# Designing a minibinder for 3-deoxy-manno-octulosonate cytidylyltransferase

The target is bacterial 3-deoxy-manno-octulosonate cytidylyltransferase.

Target sequence: MINKNINKKNIVCIIPARLKSTRFPEKILTNLAGKPLLQWAWDAANKTTLFKEIYFAIDSEKTAKLIDSFGGKYIFTSESCQSGTDRLVEIIHSGKVEADIWVNWQGDEPFITPNMLHSLLETCDHEQADMWTLKKRILLPEQISSPNIAKVVTDSNGYALYFSRSTIPYYRDKDENIEQVYYKHVGIYAYTANALRKIAQLGKCYLEDAEKLEQLRLLYYGFKIKLNETDQEVIGIDTPQDLARAQEYAKQLI

Starting binder: SKKEKNKDNIENLLMEIAFALVMLSEAKKAVKESGDGDEELIEEIEQIKKILKELKKILKEIKKNF

Folding the sequences together gives this model.
């Protein structure tokens, strides 16, 4: 159905950044090593030449003022959006931004690298996928069973079969001669414009609600999600402990 | 471009070193909190951190020349 030519695609990066956060009040307004969390993401996004345009998708004037302070660009989206993906859907339907490929860069993922972005997008012109995301081989044993980390399994062509906070796959036989391999999901996404427009038509998904993983709604409704691989470790910010680790990580980068 | 790829590779290395340094600091803390205070292991962790910090310094200098 969709035919793509890498030399003719334009790519937009949208960084959703809603103000309200139940677990971490106003998380997106915090600083990492003296620099705004959102500026870290903005600077990282601008380190690559992959994006024609970069915008924050926000819902508060407070956030807009912060973004103005470092010269970023933003588009207001409804406070009623339930997810970062919903904010991208609102923007594409508004007609304010047009692009072939839409990258969803979560505002609480300030440490995405240029190499990860190249990996994310390397198959976007040659695959018949609705969307792309990243997986990373888990090297730290404690991550295998962590409920804060989504594990992913794919078919032989790298398309997602399932995501879970539980450990997947289950290795029934504990044969020491068989390597047990687990992959974690790295939560940066790219969508075709067509796929993104269809997301608004999707209903509820009990798996998304059970796991609290928004990508399950897309998988549940038959979207083809291609997993490309990265070898880069990432630090996301969901909890106060994550913030403390991110502060130390940011200090090492300056 | 070729310069752009080299700059991206150095950025990735710096971020991986930063991650390793954070992980080594957490490992050192866990060893101390176990109550066993394995001084030899702590010393080895610090030596590895020192090497990584020197590599980071070199890579940052290379990056400045882009």
């Amino acid at each position: 159905m969709i035919n793509k030519n890498i030399n003719k695609k334009n790519i937009v990066c949208i960084i959703p950044a809603r103000l309200k956060s139940t677990r971490f009040p106003e998380k997106i307004l915090t600083n990492l090593a003296g620099k705004p969390l959102l500026q870290w993401a903005w600077d990282a996004a601008n380190k690559t030449t992959l994006f024609k345009e970069i915008y924050f998708a926000i819902d508060s004037e407070k956030t807009a003022k912060l973004i103005d302070s470092f010269g970023g660009k933003y588009i207001f989206t409804s406070e009623s959006c339930q997810s970062g993906t919903d904010r991208l859907v609102e923007i594409i339907h508004s007609g304010k931004v047009e692009a072939d490929i839409w990258v969803n860069w979560q505002g609480d993922e300030p440490f995405i690298t240029p190499n990860m972005l190249h990996s994310l997008l390397e198959t976007c012109d040659h695959e018949q996928a609705d969307m792309w995301t990243l997986k990373k081989r888990i090297l730290l044993p404690e991550q295998i069973s962590s409920p804060n980390i989504a594990k992913v399994v794919t078919d032989s062509n790298g398309y997602a079969l399932y995501f879970s906070r539980s450990t997947i796959p289950y290795y029934r036989d504990k044969d020491e001669n068989i390597e047990q391999v687990y992959y974690k999901h790295v939560g940066i996404y790219a969508y075709t414009a067509n796929a993104l427009r269809k997301i608004a038509q999707l209903g509820k998904c009990y798996l998304e609600d059970a796991e609290k993983l928004e990508q399950l709604r897309l998988l549940y409704y038959g979207f083809k999600i291609k997993l490309n691989e990265t070898d880069q470790e990432v630090i996301g910010i969901d909890t106060p402990q994550d913030l403390a680790r991110a502060q130390e990580y940011a200090k090492q980068l300056i | 471009s070729k310069k752009e790829k080299n700059k991206d590779n150095i950025e990735n290395l710096l971020m991986e070193i930063a991650f390793a340094l954070v992980m080594l600091s957490e490992a050192k803390k866990a060893v101390k909190e176990s109550g066993d205070g394995d001084e030899e292991l702590i010393e080895e962790i610090e030596q590895i951190k020192k090497i990584l910090k020197e590599l980071k310094k070199i890579l940052k200098e290379i990056k400045k020349n882009f």

Every structure and outcome here is a computed prediction, not a measurement.

## 1. Binder positions 19 and 26

Problem: The binder's Phe19 rests against the target's Glu233 and Ile235, and its Glu26 forms a salt bridge with the target's Arg245. Are Phe19 to Tyr and Glu26 to Asp tolerated without loss of predicted affinity?

Solution: No, predicted affinity is lost, and the starting design remains the current lead. The candidate has no reliable placement on the target. The added hydroxyl may fit poorly, or the shorter acid may fall short of Arg245.

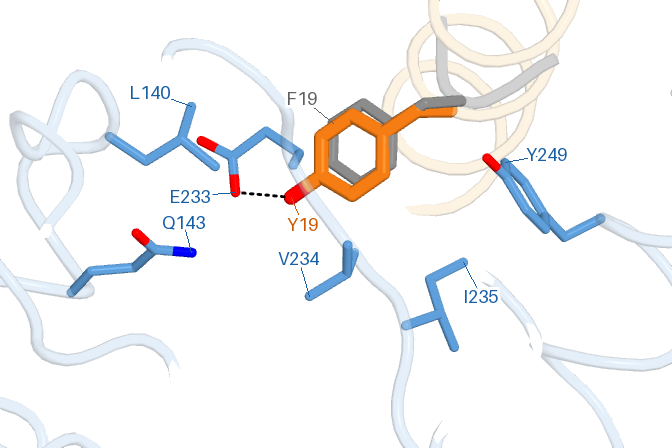
Phe19 to Tyr near the target's Glu233, Ile235 and Tyr249, with the old side chain gray, the new one orange and target residues blue. The close-ups each come from a single predicted structure, whose polar contacts are dashed; a bond that most other predictions lack is treated as absent in the text.

## 2. Binder positions 9 and 11

Problem: The binder's Asn9 has no consistent partner, while Glu11 lies against the target's Lys47 in a salt bridge. Where do Asn9 to Asp and Glu11 to Ile land the candidate relative to the current lead?

Solution: Above it in the predictions, so both swaps carry forward. Asp9 grazes the target's Asn115, and Ile11 settles against its Pro114. Nonpolar contact with the proline ring may be worth more than the salt bridge, though neither swap can be credited alone.

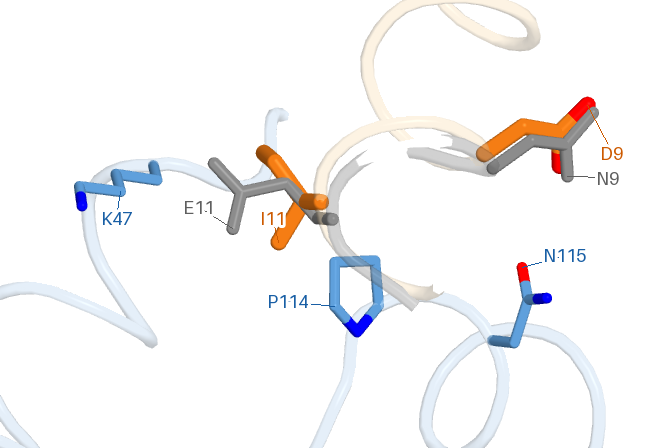
Glu11 to Ile and Asn9 to Asp, with the target's Lys47, Pro114 and Asn115.

## 3. Binder position 22

Problem: The binder's Val22 nestles among the target's Arg245, Glu248 and Tyr249. Is Val22 to Ile deleterious to predicted binding?

Solution: Yes, deleterious, and valine stays. No dependable bound arrangement emerges. Isoleucine adds just one carbon, which suggests little spare room against this target helix.

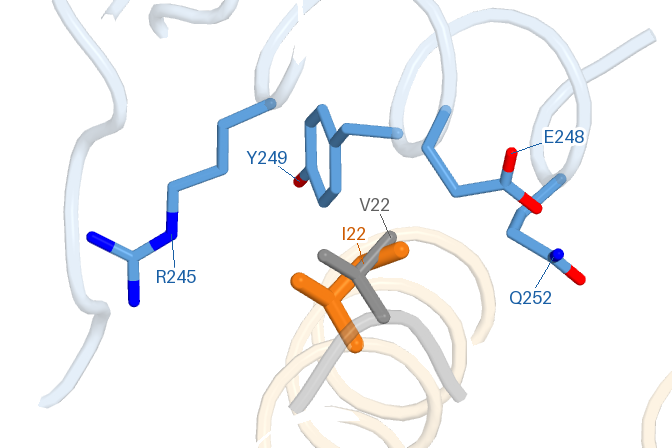
Val22 to Ile beside the target's Arg245, Glu248 and Tyr249.

## 4. Binder positions 18 and 60

Problem: The binder's Ala18 touches the target's Tyr249, Gln252 and Leu253. Lys60, on the second helix, hydrogen-bonds to the backbone of the target's Ile254. Does predicted binding get worse or better with Ala18 to Gly and Lys60 to Glu?

Solution: Much worse, most likely, and both swaps are dropped. The candidate's position is uncertain. Glycine removes a packing methyl group and tends to loosen helices, while glutamate cannot donate lysine's hydrogen bond. Either could be responsible.

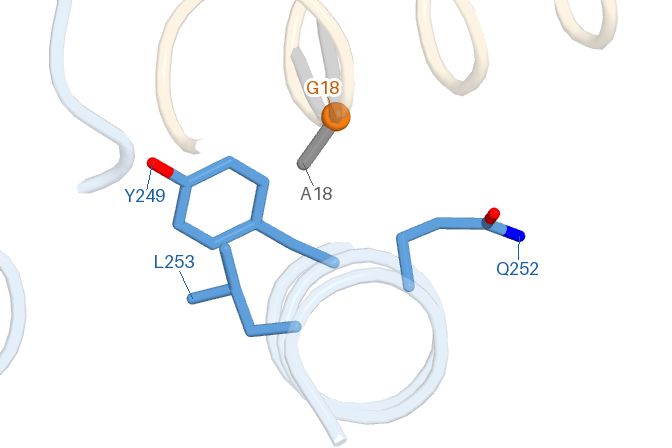
Ala18 to Gly, overlaid on the earlier design's pose, with the target's Tyr249, Gln252 and Leu253.

## 5. Binder positions 15 and 21

Problem: The binder's Met15 contacts the target's Phe111, Thr113 and Leu253, with a backbone hydrogen bond to Tyr249. Leu21 leans on the target's Gln252. How is predicted binding affected by Met15 to Phe and Leu21 to Glu?

Solution: Very negatively, so the current lead stands. The candidate cannot be placed with confidence. A six-membered ring may be too bulky at 15, or a charge may spoil the packing at 21.

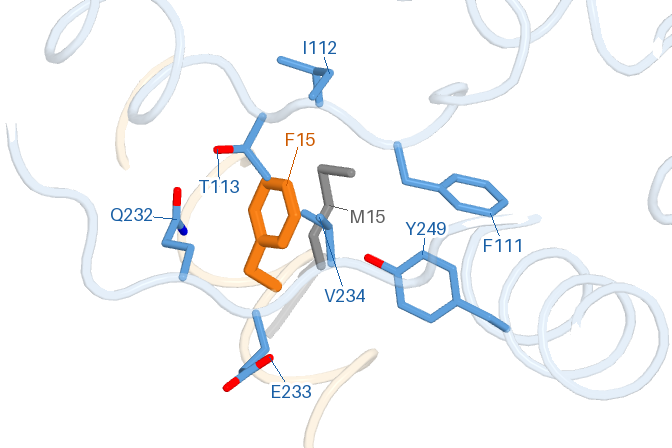
Met15 to Phe, overlaid on the earlier design's pose, near the target's Phe111, Thr113 and Tyr249.

## 6. Binder positions 19 and 60

Problem: The binder's Phe19 still covers the target's Glu233 and Ile235, and Lys60 bonds to the target's Ile254 backbone. Do Phe19 to Met and Lys60 to Met make a better predicted binder?

Solution: No, a far worse one, and neither swap is kept. With no trustworthy complex, the cause is unclear. Methionine offers neither phenylalanine's flat face nor lysine's hydrogen-bond donor.

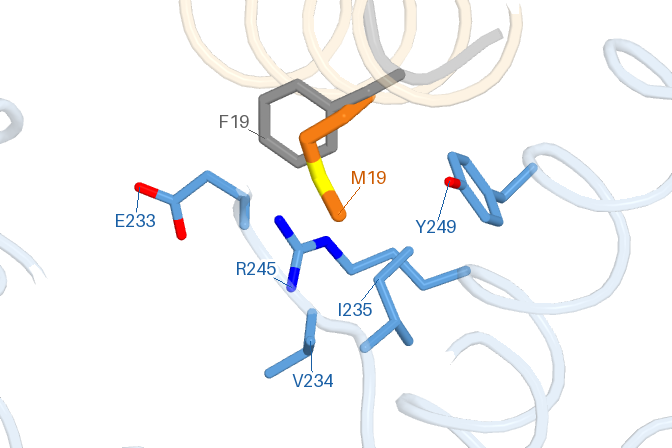
Phe19 to Met near the target's Glu233, Ile235 and Tyr249.

## 7. Binder position 11

Problem: The binder's Ile11 sits against the target's Pro114. Is Ile11 to Arg tolerated without loss of predicted affinity?

Solution: No, predicted affinity falls, and isoleucine stays. Arg11 gives up the proline contact and brings a positive charge close to the target's Lys47. Repulsion and lost packing probably outweigh a new contact between the binder's Phe19 and the target's Leu140.

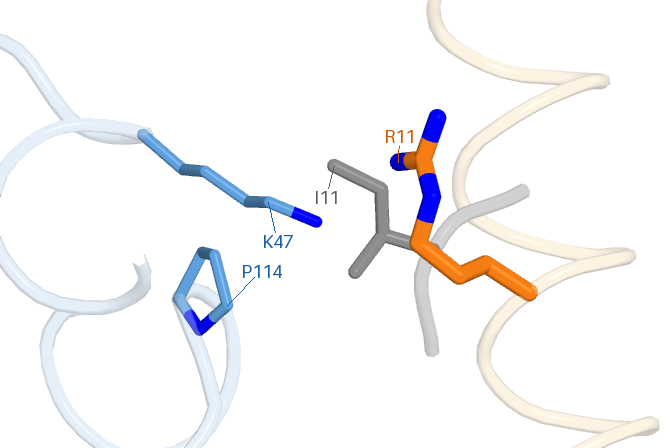
Ile11 to Arg beside the target's Lys47 and Pro114.

## 8. Binder position 12

Problem: The binder's Asn12 hydrogen-bonds to the target's Thr113 and Asn115, also resting against Asn115 and bonding to its backbone. Where does the Asn12 to Trp candidate land relative to the current lead?

Solution: Far below it in the predictions, so it is discarded. No convincing binding position is found. The large indole probably crowds this polar site and disrupts its hydrogen bonds.

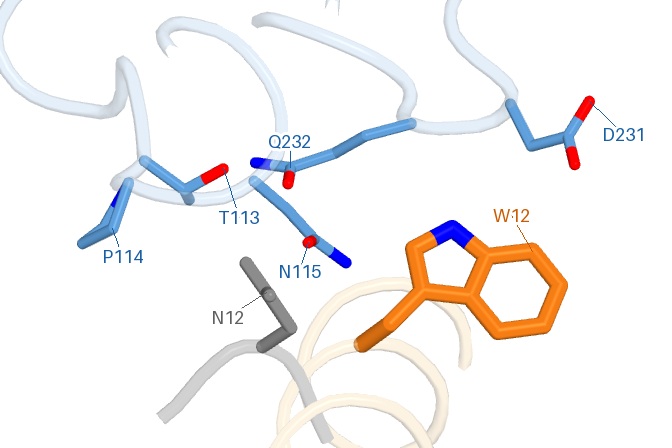
Asn12 to Trp among the target's Thr113, Asn115 and Gln232.

## 9. Binder positions 11 and 19

Problem: The binder's Ile11 meets the target's Pro114, and Phe19 meets the target's Glu233 and Ile235. Are Ile11 to Phe and Phe19 to Trp deleterious to predicted binding?

Solution: Yes, severely, and the current lead is unchanged. How the candidate sits is unresolved. Both swaps add bulk, and either could hold the first helix away from the target.

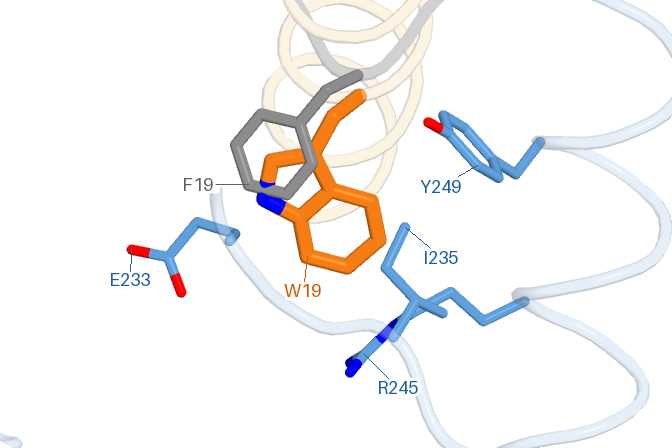
Phe19 to Trp near the target's Glu233, Ile235 and Tyr249.

## 10. Binder positions 4 and 26

Problem: The binder's Glu4 only brushes the target's Thr49, whereas Glu26 pairs with the target's Arg245. Does predicted binding get worse or better with Glu4 to Asp and Glu26 to Gln?

Solution: Considerably worse, most likely, so both glutamates stay. The model gives no reliable complex. Glutamine keeps the length but lacks the charge, making the salt bridge the likelier suspect, although the swap at 4 may contribute.

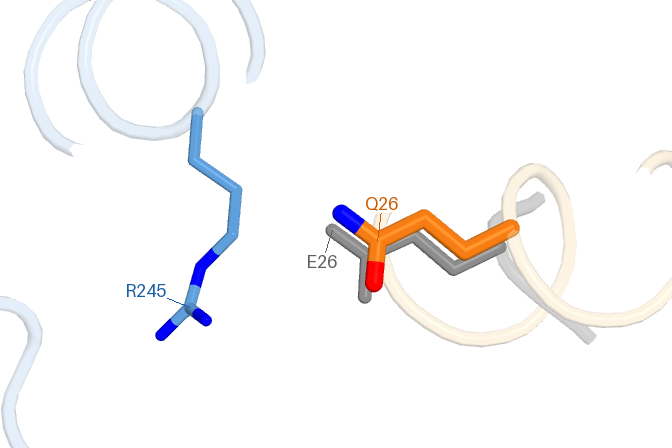
Glu26 to Gln beside the target's Arg245.

## 11. Binder positions 15 and 16

Problem: The binder's Met15 lies among the target's Phe111, Thr113, Tyr249 and Leu253. Glu16 hydrogen-bonds to the target's Gln232 but sits near the similarly charged Asp231. How is predicted binding affected by Met15 to Leu and Glu16 to Gln?

Solution: Very negatively, and both are set aside. The candidate lacks a dependable placement. Glutamine should relieve the repulsion, yet no benefit shows. Leucine's branched shape may fit badly, or Glu16 may matter more than its contacts suggest.

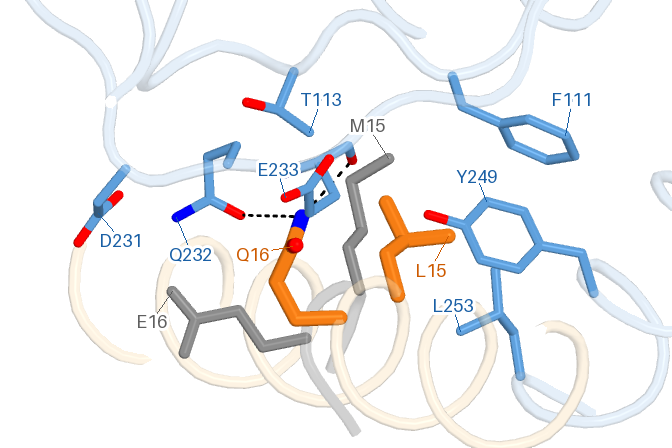
Met15 to Leu and Glu16 to Gln, with the target's Phe111, Thr113, Asp231 and Gln232.

## 12. Binder positions 14 and 16

Problem: The binder's Leu14 makes only glancing contact with the target's Leu253, and Glu16 bonds to the target's Gln232, near Asp231. Do Leu14 to Tyr and Glu16 to His make a better predicted binder?

Solution: No, a much worse one, so the current lead holds. The bound arrangement is uncertain, and the contacts do not settle why. Either new ring could crowd the interface.

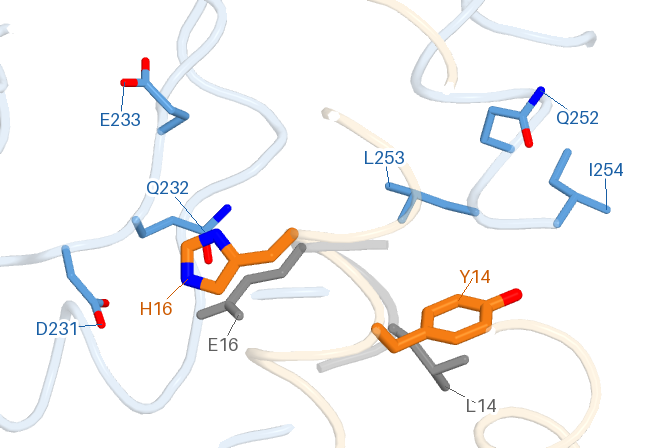
Glu16 to His and Leu14 to Tyr, with the target's Asp231, Gln232 and Leu253.

## 13. Binder position 12

Problem: The binder's Asn12 still hydrogen-bonds to the target's Thr113 and Asn115. Is Asn12 to Ser tolerated without loss of predicted affinity?

Solution: Yes, and predicted affinity even improves, making this the current lead. Ser12 loses the Thr113 bond but keeps one to Asn115 and adds bonds to the target's Gln232, including one involving backbone. The binder's Asp9 now bonds to Asn115 too. A small polar side chain seems to link these target residues better, consistent with tryptophan's poor showing.

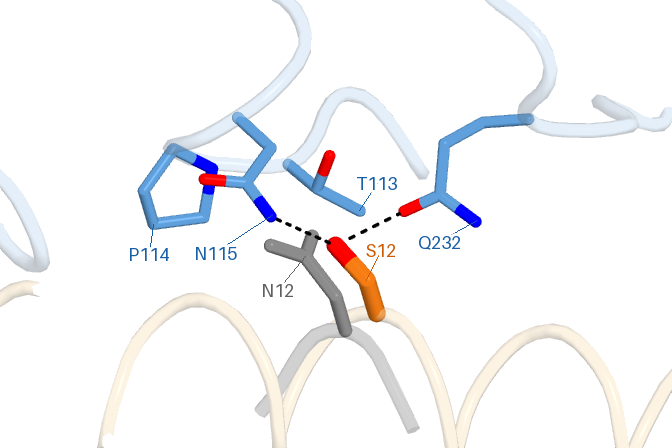
Asn12 to Ser among the target's Thr113, Asn115 and Gln232.

## 14. Binder positions 16 and 18

Problem: The binder's Glu16 now hydrogen-bonds to the target's Gln232 and the backbone of its Glu233. Ala18 touches the target's Tyr249, Gln252 and Leu253. Where do Glu16 to Ile and Ala18 to Met land the candidate relative to the current lead?

Solution: Far below it in the predictions, and neither carries forward. No credible placement results. Isoleucine's side chain cannot hydrogen-bond, and methionine may overfill a space suited to a methyl group.

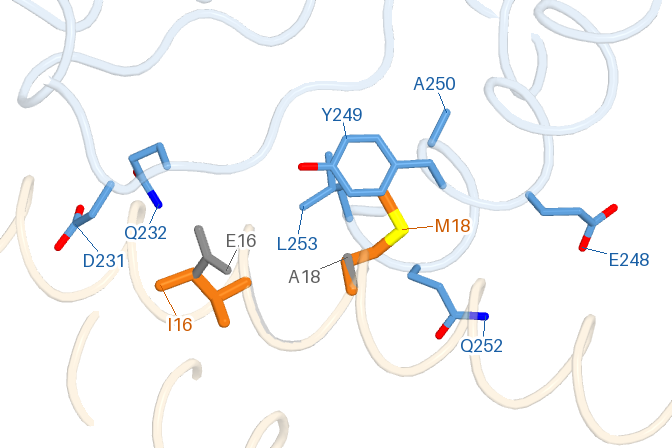
Ala18 to Met and Glu16 to Ile, overlaid on the earlier design's pose, with the target's Gln232, Tyr249, Gln252 and Leu253.

## 15. Binder positions 15 and 66

Problem: The binder's Met15 presses against the target's Phe111, Thr113, Tyr249 and Leu253, with a backbone hydrogen bond to Tyr249. Its terminal Phe66 has no consistent target contact. Are Met15 to His and Phe66 to Leu deleterious to predicted binding?

Solution: No, they are highly advantageous, and both are kept. His15 preserves methionine's contacts and adds a hydrogen bond to Tyr249, while Leu66 also lacks a steady partner. The binder's Val22 regains contact with the target's Arg245, and Glu16 loses its bond to the target's Gln232. Histidine's compact ring can both pack and hydrogen-bond, unlike phenylalanine or leucine. That plausibly explains the gain, though the swap was not tested alone.

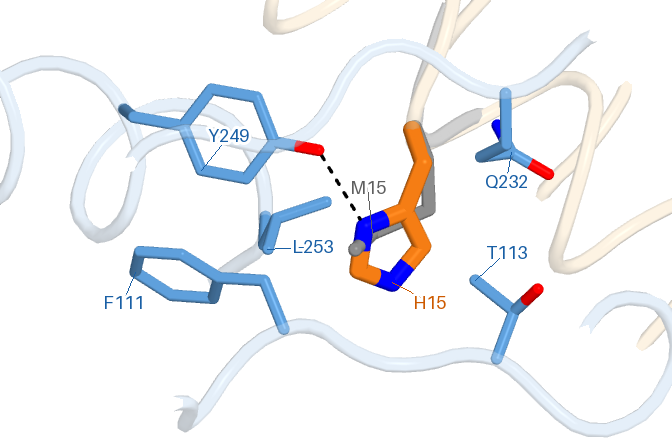
Met15 to His among the target's Phe111, Thr113, Tyr249 and Leu253.

## The resulting design

The best design combines Asn9 to Asp, Glu11 to Ile, Asn12 to Ser, Met15 to His and Phe66 to Leu. It is predicted to bind far better than the starting design, with a confidently modelled interface.

Final binder: SKKEKNKDDIISLLHEIAFALVMLSEAKKAVKESGDGDEELIEEIEQIKKILKELKKILKEIKKNL

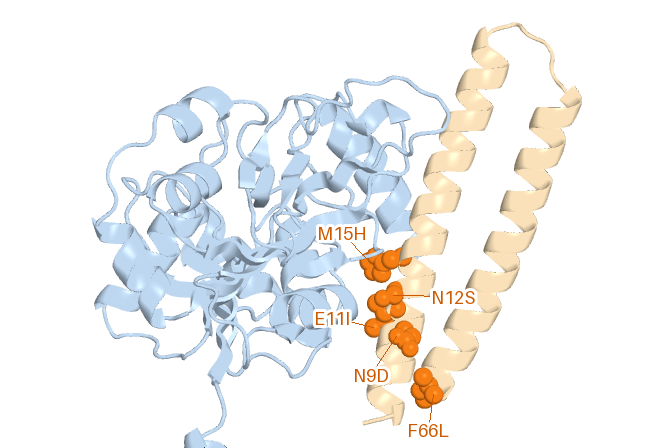
The final complex, with the target pale blue, the binder pale orange and side chains that differ from the start as orange spheres.

## What this target wants

The predictions favor a closely fitted first helix. At its center, binder position 15 suits histidine, which packs among the target's Phe111, Thr113, Tyr249 and Leu253 and hydrogen-bonds to Tyr249. Small side chains, Ala18 and Val22, fit against the target helix bearing Tyr249, while Phe19 covers the target's Leu140, Glu233, Ile235 and Tyr249.

Earlier in the binder's helix, the predictions favor nonpolar Ile11 against the target's Pro114 and small, polar Ser12 between its Asn115 and Gln232. The binder's Asp8 and Asp9 hydrogen-bond to the target's His118 and Asn115, respectively. Farther along, Leu21 packs against the target's Gln252, and Met23 and acidic Glu26 engage its Arg245. From the second helix, Lys56 and Lys60 donate hydrogen bonds to the target's Gln252 and Ile254.

The clearest predicted liabilities are a positive charge at binder position 11 and extra bulk at 12 or 22. Every candidate that replaced Glu16, Ala18, Phe19, Glu26 or Lys60 also fared worse. Those swaps always came in pairs, so the predictions favor keeping these residues without establishing that each is essential.